# Fitting an antibody to a charged face of histidinol-phosphate transaminase

When a protein surface mixes charged side chains with small hydrophobic patches, a binder must cover the greasy parts while replacing the water it strips from the polar ones. That is the problem at this site on histidinol-phosphate transaminase from an unclassified Nitrosopumilales organism, and the binder is an antibody Fv.

Target sequence, possibly a single domain of the enzyme: MALEKPKIMSDAVTTIKKERKRIIENLRKYDAFEVFGSKANFVLFDARGADSRIFTALIEQGISIRKLGKIGKHQGCLRVTVGTKEMNSKFLLAIRDLLE

Starting antibody: VH: EVQLVESGAEVKKPGASVKVSCKASGYTITKHGMHWVRQAPGQRLEWMGWIRKHSGDTKYSQKFQDRVTITRDTSASTAYMELSSLRSEDTAIYYCAREDSYLDRDNGYFTFGFLDYWGQGTLVTVSS VL: QSALTQPASVSGSPGQSITISCTGTSSDIGAYGAVSWFQQHPGKAPKLMLYDVSKRPSGVSSRFSGSKSGNTASLTISGLQAEDEADYYCSSLGRGFNWVFGGGTKLTVL

Structure prediction before any mutation:
Amino acid sequence: MALEKPKIMSDAVTTIKKERKRIIENLRKYDAFEVFGSKANFVLFDARGADSRIFTALIEQGISIRKLGKIGKHQGCLRVTVGTKEMNSKFLLAIRDLLE
Amino acid sequence: EVQLVESGAEVKKPGASVKVSCKASGYTITKHGMHWVRQAPGQRLEWMGWIRKHSGDTKYSQKFQDRVTITRDTSASTAYMELSSLRSEDTAIYYCAREDSYLDRDNGYFTFGFLDYWGQGTLVTVSS
Amino acid sequence: QSALTQPASVSGSPGQSITISCTGTSSDIGAYGAVSWFQQHPGKAPKLMLYDVSKRPSGVSSRFSGSKSGNTASLTISGLQAEDEADYYCSSLGRGFNWVFGGGTKLTVL
Repeated sequence: MALEKPKIMSDAVTTIKKERKRIIENLRKYDAFEVFGSKANFVLFDARGADSRIFTALIEQGISIRKLGKIGKHQGCLRVTVGTKEMNSKFLLAIRDLLE
Repeated sequence: EVQLVESGAEVKKPGASVKVSCKASGYTITKHGMHWVRQAPGQRLEWMGWIRKHSGDTKYSQKFQDRVTITRDTSASTAYMELSSLRSEDTAIYYCAREDSYLDRDNGYFTFGFLDYWGQGTLVTVSS
Repeated sequence: QSALTQPASVSGSPGQSITISCTGTSSDIGAYGAVSWFQQHPGKAPKLMLYDVSKRPSGVSSRFSGSKSGNTASLTISGLQAEDEADYYCSSLGRGFNWVFGGGTKLTVL
């Protein structure tokens, strides 16, 4: 019982770290994005002038994303939660469908 | 140079199906979406649906969603539109049209999809 | 889906400027603001003249310009020429990723 809880938490943390890294690396392929480092269960990035169109398009595809807008000098910040591998892959594919 | 070449004209009876092909050259077919648009004689352009570039997911107009199927064969660089349960009102020219979109690297502006190249059109005639 | 509203016809003389309107709603033009314009000569496929309201593809004359205010987009053709006589269609990406075309406008050059 107690030993299963530490292992389950460790596997979840490892999965979040792997998936966060994968999201960051894929988003950084787009020069127009500024992707911030993160140790949390989300990824923050500045999509500049594209934030509103990206936000609306992702919401319409059922992908949960937050539009934060201006933060300091960054004019179009968006935040995506690090979810399951399947959810993250759906997000990354939707970004590719829009921008490539 | 980008080119879309559609299959030849078809004559069909009511109740049949038709499958129009659109062969793409000059680009990789999975890097652009493909739309299908029809135009009945003397009428306006009418959007039927599209297939997305990377995912291959489809979206159909509500009018056609029960009868239209859009697919592609990436190895043949060809998109297809199949319309079933044909009626005389389906007599039209059927166009494929390539979608492009891009993120402007200089100003960060996202330019949403536009139909930059069109096939020559395929006349489908539905008569008894 | 409802068509975008265009006038059925417009006319002008060579050298004049004309404007064709395209009126939609918050569900189409207002959703993404992504309006395109197409020229279609009889018996030919449509040709993209403008995209994203005002951007011209390579090879399209600067005589073709576009604008948008609210849910109404406009195509302006300056210096009208005989070969500009054609049907013109607007289109927009709308909510739910539904694409919508306008009803078309026949331009006559007299």

All structures and effects on binding here are estimates from a structure prediction model, not measurements. H: and L: mark the antibody's heavy and light chains, each numbered sequentially, and unprefixed residues belong to the target. Each round modifies the current lead and is compared with it.

## Loops along the R53 helix and near D97

Round 1 makes the replacement H:Y109E in CDR-H3, and predicted binding is stronger. The tyrosine hydrogen-bonds to R53 and lies against it, whereas the glutamate only grazes G49. An acid might suit the neighbourhood of an arginine, but no salt bridge appears, so the contacts leave the gain unexplained. This variant becomes the current lead.

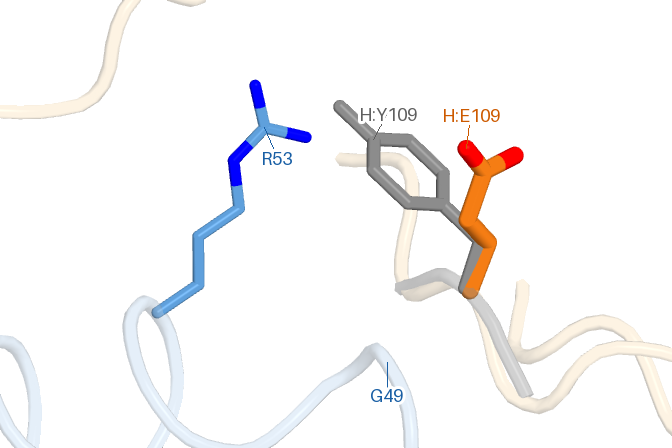
H:Y109E near G49 and R53, with the old side chain gray, the new one orange and target residues blue. Each close-up shows one of several predicted models, with close polar atoms joined by dashes; the description keeps to bonds found in a majority of the models.

Round 2 pairs H:S55Y in CDR-H2 with L:Y32R in CDR-L1, and the modelled interface deteriorates sharply. In the lead, the serine touches L93 and hydrogen-bonds to D97, while the tyrosine covers T56 and A57 and hydrogen-bonds to E60. The variant cannot be placed reliably. Crowding near D97 or a new positive charge near R53 could be responsible.

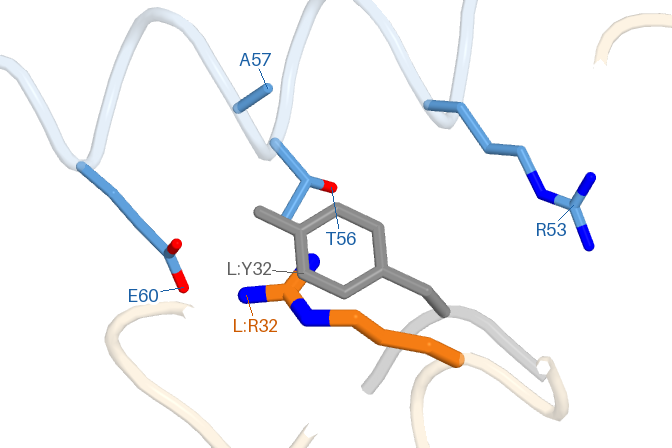
L:Y32R laid onto the lead's pose, beside R53, T56, A57 and E60.

With L:K55N in CDR-L2, round 3 underperforms badly in silico. The lysine has no consistent contact with the target, yet the asparagine variant has no dependable binding position. Any role for the lysine is presumably indirect.

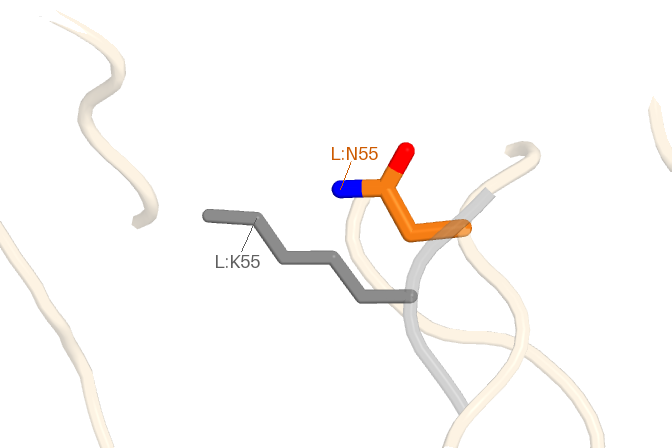
L:K55N, with no target residue close enough to draw.

Round 4 changes CDR-L3 with L:G96Q and L:F97H, and predicted binding is much weaker. The glycine's backbone hydrogen bond to E60 disappears, and the histidine meets D97 where the phenylalanine met A57. The antibody shifts, taking H:R52 away from Q61 and close to the like charge of R96. Either replacement could be the trigger.

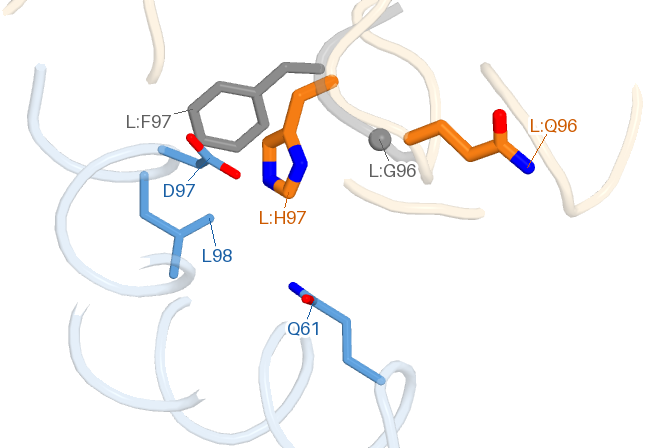
L:G96Q and L:F97H with Q61, D97 and L98, the old binder laid onto the new pose.

## CDR-H3 beside G49 and A50

Round 5 tries H:G108T, and the modelled interface deteriorates markedly. Like the glycine, the threonine forms backbone hydrogen bonds with G49 and A50, and it adds contact with R48. Further along the loop, however, H:L103 loses F33. A side chain at this close backbone approach probably distorts the loop.

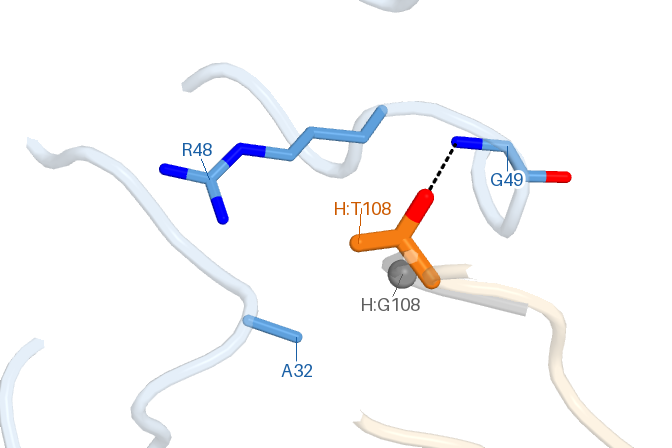
H:G108T near A32, R48 and G49.

H:F110L, in round 6, outperforms the current lead in silico. The leucine retains the phenylalanine's contacts with A50, L98 and L99 and its backbone hydrogen bond to R53, and also rests against R53. A branched aliphatic group may fit this hydrophobic patch more comfortably than a flat ring. The replacement joins H:Y109E in the lead.

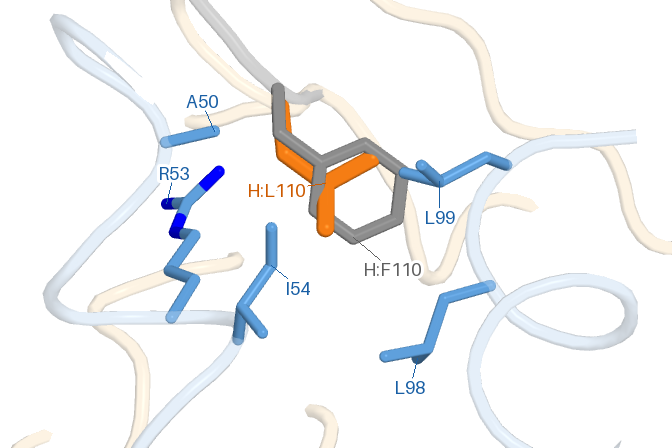
H:F110L among A50, R53, I54, L98 and L99.

## Contacts around Q61 and the C-terminal end

In round 7, H:R52K in CDR-H2 leaves predicted binding essentially unchanged. Lysine preserves the hydrogen bond to Q61 and the contact with D97, but not the salt bridge to D97. A long side chain that donates a hydrogen bond appears sufficient. The lead keeps its arginine.

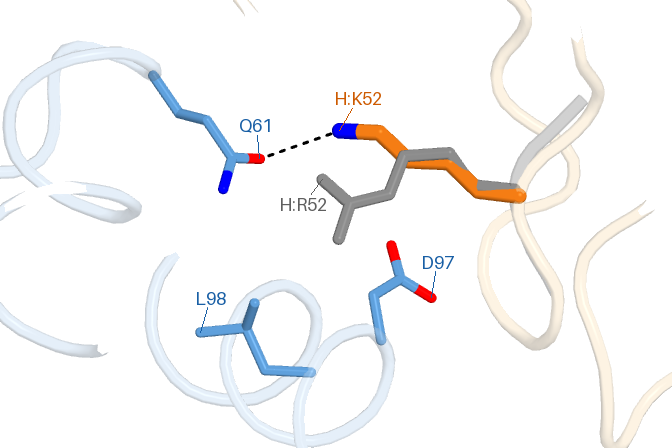
H:R52K with Q61, D97 and L98.

Round 8 tests L:F97L, and the modelled interface holds steady. The phenylalanine spans A57 and Q61, while the leucine reaches only Q61. An aromatic ring seems dispensable here, but with nothing gained, the phenylalanine stays.

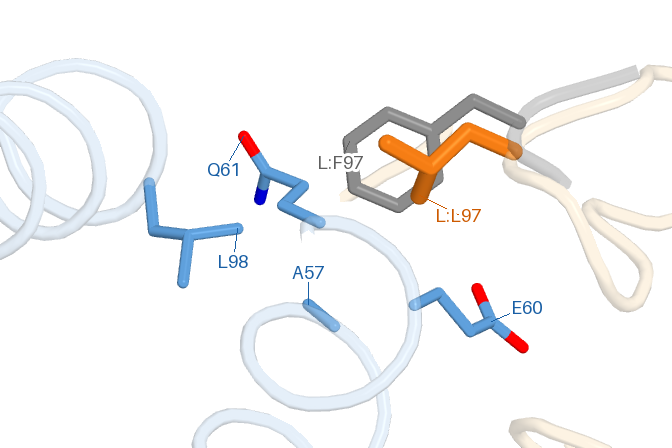
L:F97L near A57, E60, Q61 and L98.

Round 9 combines H:K53R in CDR-H2 with H:R105N in CDR-H3, and predicted binding is stronger. Like the lysine, H:R53 lies against D97 and E100, but its hydrogen bonding extends from the backbone of E100 to that of D97, as a broad guanidinium group allows.

At the other site, an arginine that merely brushes R48 gives way to an asparagine that touches D31, hydrogen-bonds to the A32 backbone and uses its own backbone to bond with R48. Neighbouring H:D106 also gains a backbone hydrogen bond to R48. Removing a positive charge there may help, though the credit cannot be divided. Both replacements are carried forward.

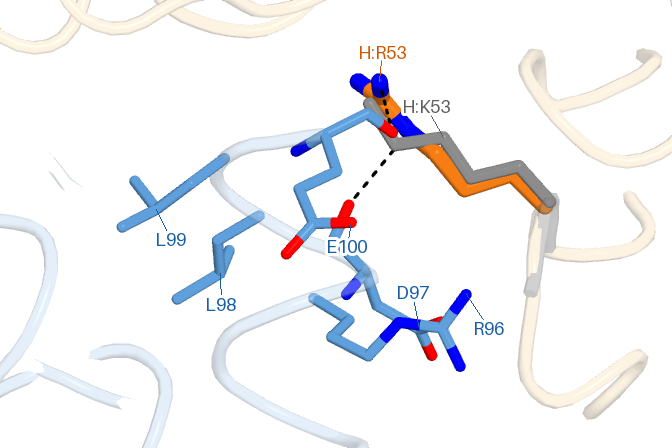
H:K53R beside the target's R96, D97, L98, L99 and E100.

## Around the target's R53 and G49

Round 10 introduces H:E109T and H:T111S, and the pair underperforms by a wide margin in silico. In the lead, the glutamate skims G49 and A50 and the threonine skims R53. The variant has no trustworthy placement. Such light contacts do not explain the drop, which may reflect a change in charge or loop shape.

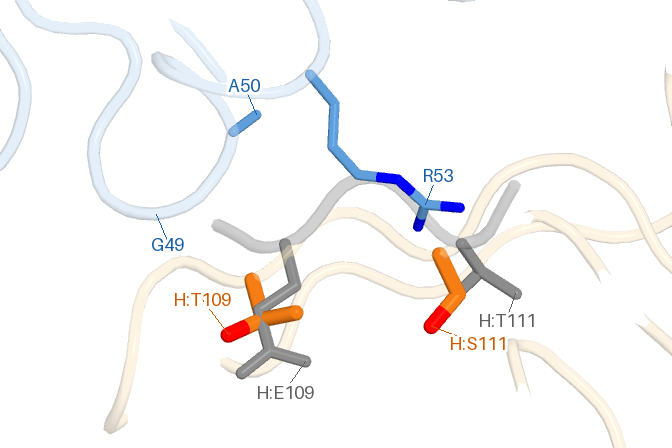
H:E109T and H:T111S near G49, A50 and R53.

Predicted binding stays about level with L:D52E in round 11. Both acids form a salt bridge from CDR-L2 to R53, although some CDR-L1 contacts with that arginine lapse in the variant. The extra methylene seems tolerable, and the lead retains aspartate.

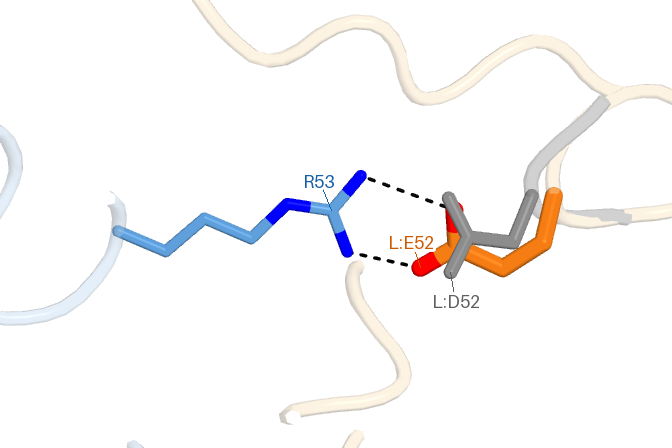
L:D52E and the target's R53.

Round 12 installs H:G108I, and predicted binding is far weaker. The glycine lies backbone to backbone with G49 and A50, while the isoleucine variant finds no convincing position on the target. Since polar threonine also fares poorly, lack of room is a likelier cause than polarity.

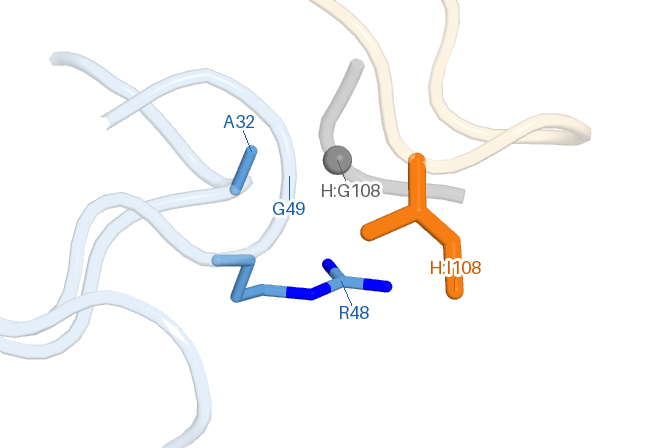
H:G108I laid onto the lead's pose, near A32, R48 and G49.

## CDR-H2 against D97

With H:R52G in round 13, the modelled interface deteriorates severely. Glycine makes no lasting target contact, giving up the arginine's hold on both Q61 and D97. Lysine manages without the salt bridge, so the loss probably comes from the missing Q61 hydrogen bond and side-chain packing, or from a floppier loop.

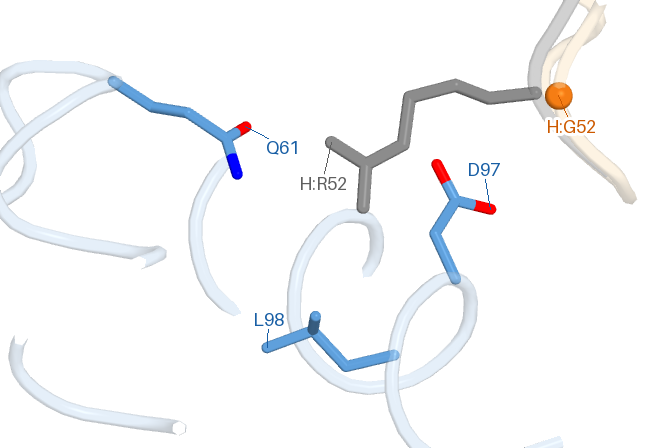
H:R52G with Q61, D97 and L98.

Round 14 brings H:S55V, and predicted binding is weaker. Valine loses the serine's hydrogen bonds to D97 and its contact with L93, leaving only a glancing touch on D97. H:H54 also loses its backbone bond to D97, and H:D57 comes near that like charge. The carboxylate apparently prefers a small hydrogen-bond donor to a branched hydrocarbon.

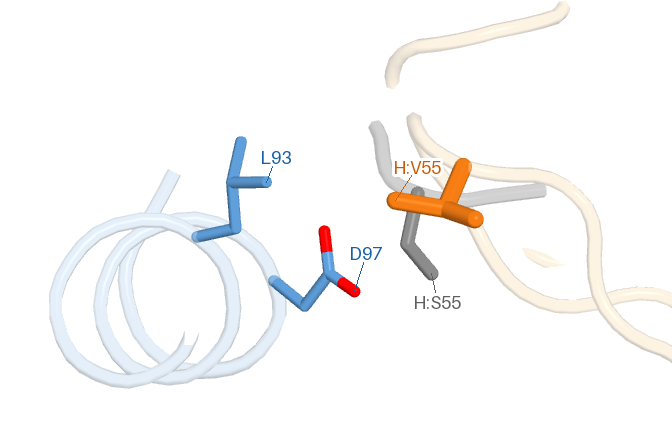
H:S55V beside L93 and D97.

Round 15 couples H:S55Y with H:S101W in CDR-H3 and underperforms heavily in silico. The tryptophan settles against L98, which H:S101 hardly reaches. The tyrosine only brushes L93 and R96, without the serine's bonds to D97, and the hydrogen bonds from H:R52 to Q61 and H:H54 to R96 vanish. Added bulk at either position may pry CDR-H2 away.

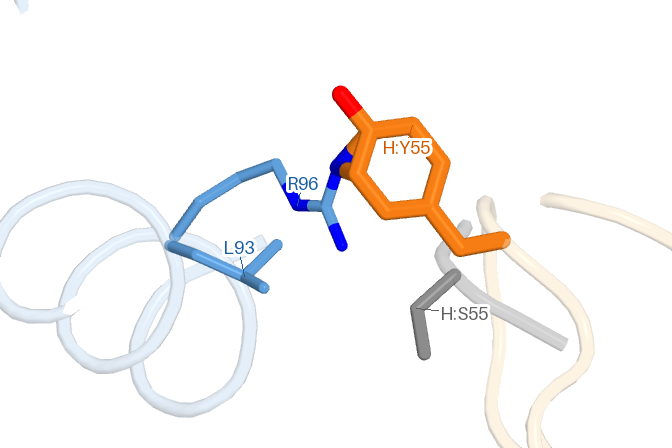
H:S55Y near L93 and R96, the old binder laid onto the new pose.

## CDR-H3 and the light-chain aromatics

Round 16 applies H:N105R and L:F97G, and the modelled interface deteriorates. The restored arginine again just brushes R48, forfeiting the asparagine's contacts with D31 and A32. The glycine gives up A57 and Q61 for a faint touch on E60, and H:R52 loses its bonds to Q61 and D97. The result fits a preference for H:N105, but the missing phenylalanine could equally account for it.

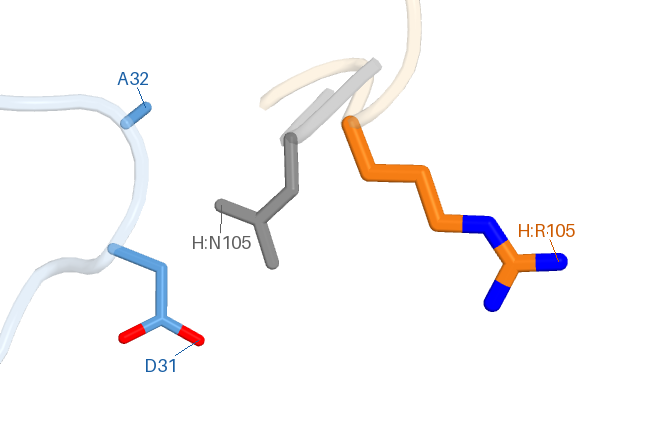
H:N105R beside D31 and A32.

For H:G108S with L:Y32L in round 17, predicted binding is much weaker. Serine keeps the backbone bond to A50 but not to G49, and H:L103 loses F33, as it does with H:G108T. The leucine contacts only T56, abandoning the tyrosine's hold on R53, A57 and E60. Both changes plausibly contribute.

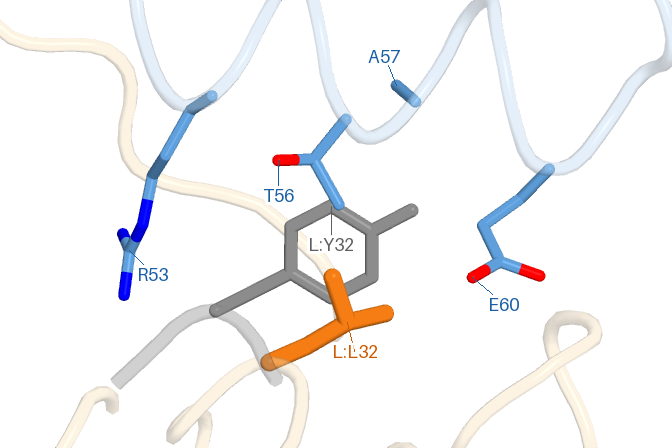
L:Y32L with R53, T56, A57 and E60.

Round 18 tries H:S101R, which substantially underperforms in silico. Where the serine scarcely meets L98, the arginine hydrogen-bonds to the backbones of D97 and L98 and touches E100. But the antibody shifts: H:R53 loses its bond to the D97 backbone, and H:R52 leaves Q61 to sit near the like charge of R96. The new arginine seems to win its contacts at the expense of CDR-H2.

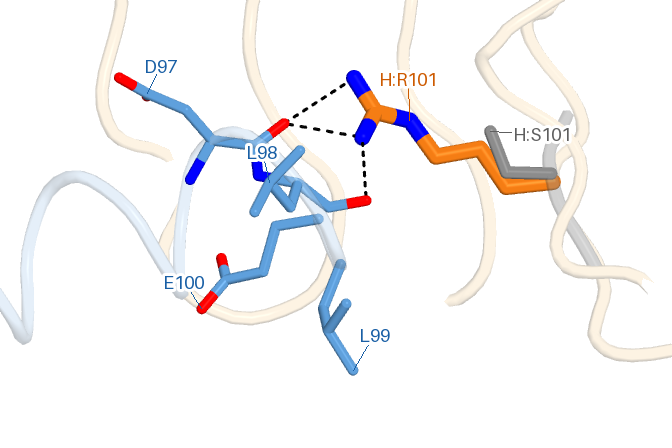
H:S101R with D97, L98, L99 and E100, the old binder laid onto the new pose.

## The whole interface

The best design is the lead from round 9, carrying H:K53R, H:R105N, H:Y109E and H:F110L. Its predicted binding is far stronger than the starting antibody's, and its interface is modelled with confidence.

Final antibody: VH: EVQLVESGAEVKKPGASVKVSCKASGYTITKHGMHWVRQAPGQRLEWMGWIRRHSGDTKYSQKFQDRVTITRDTSASTAYMELSSLRSEDTAIYYCAREDSYLDNDNGELTFGFLDYWGQGTLVTVSS VL: QSALTQPASVSGSPGQSITISCTGTSSDIGAYGAVSWFQQHPGKAPKLMLYDVSKRPSGVSSRFSGSKSGNTASLTISGLQAEDEADYYCSSLGRGFNWVFGGGTKLTVL

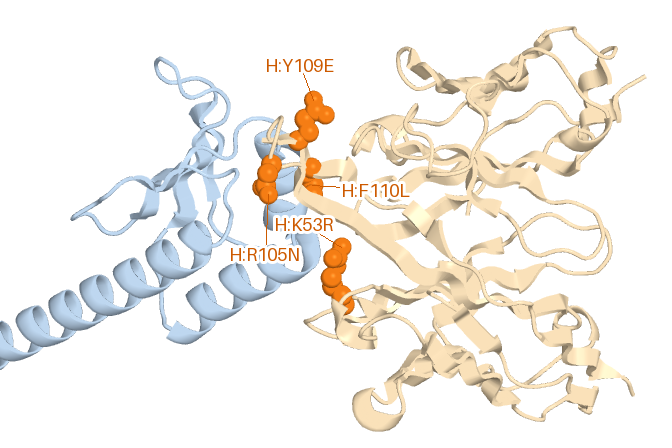
The final complex, with the target pale blue, the binder pale orange and side chains that differ from the start as orange spheres.

Around D97, the predictions favor hydrogen-bond donors in CDR-H2: arginine or lysine at H:52 to reach Q61, and a small serine at H:55. H:R53 and H:H54 complete the contacts with R96, D97 and E100.

In CDR-H3, they favor glycine at H:108 against the G49 and A50 backbone, leucine over phenylalanine at H:110 for the patch around A50 and L99, and glutamate over tyrosine at H:109. H:L103, never varied, covers Y30, A32, F33 and L99. H:N105 suits the polar loop edge, though its benefit is seen only together with H:R53.

On the light chain, either acid at L:52 pairs with the target's R53, and phenylalanine or leucine at L:97 lies against Q61. L:Y32 and L:G96 hydrogen-bond to E60 and look worth keeping, although each is changed only alongside another position.

The predictions argue against a side chain at H:108, large residues at H:55 or H:101, glycine at H:52, and asparagine in place of L:K55. Above all, they disfavor gaining a local contact at the cost of the hydrogen-bond network around Q61 and D97.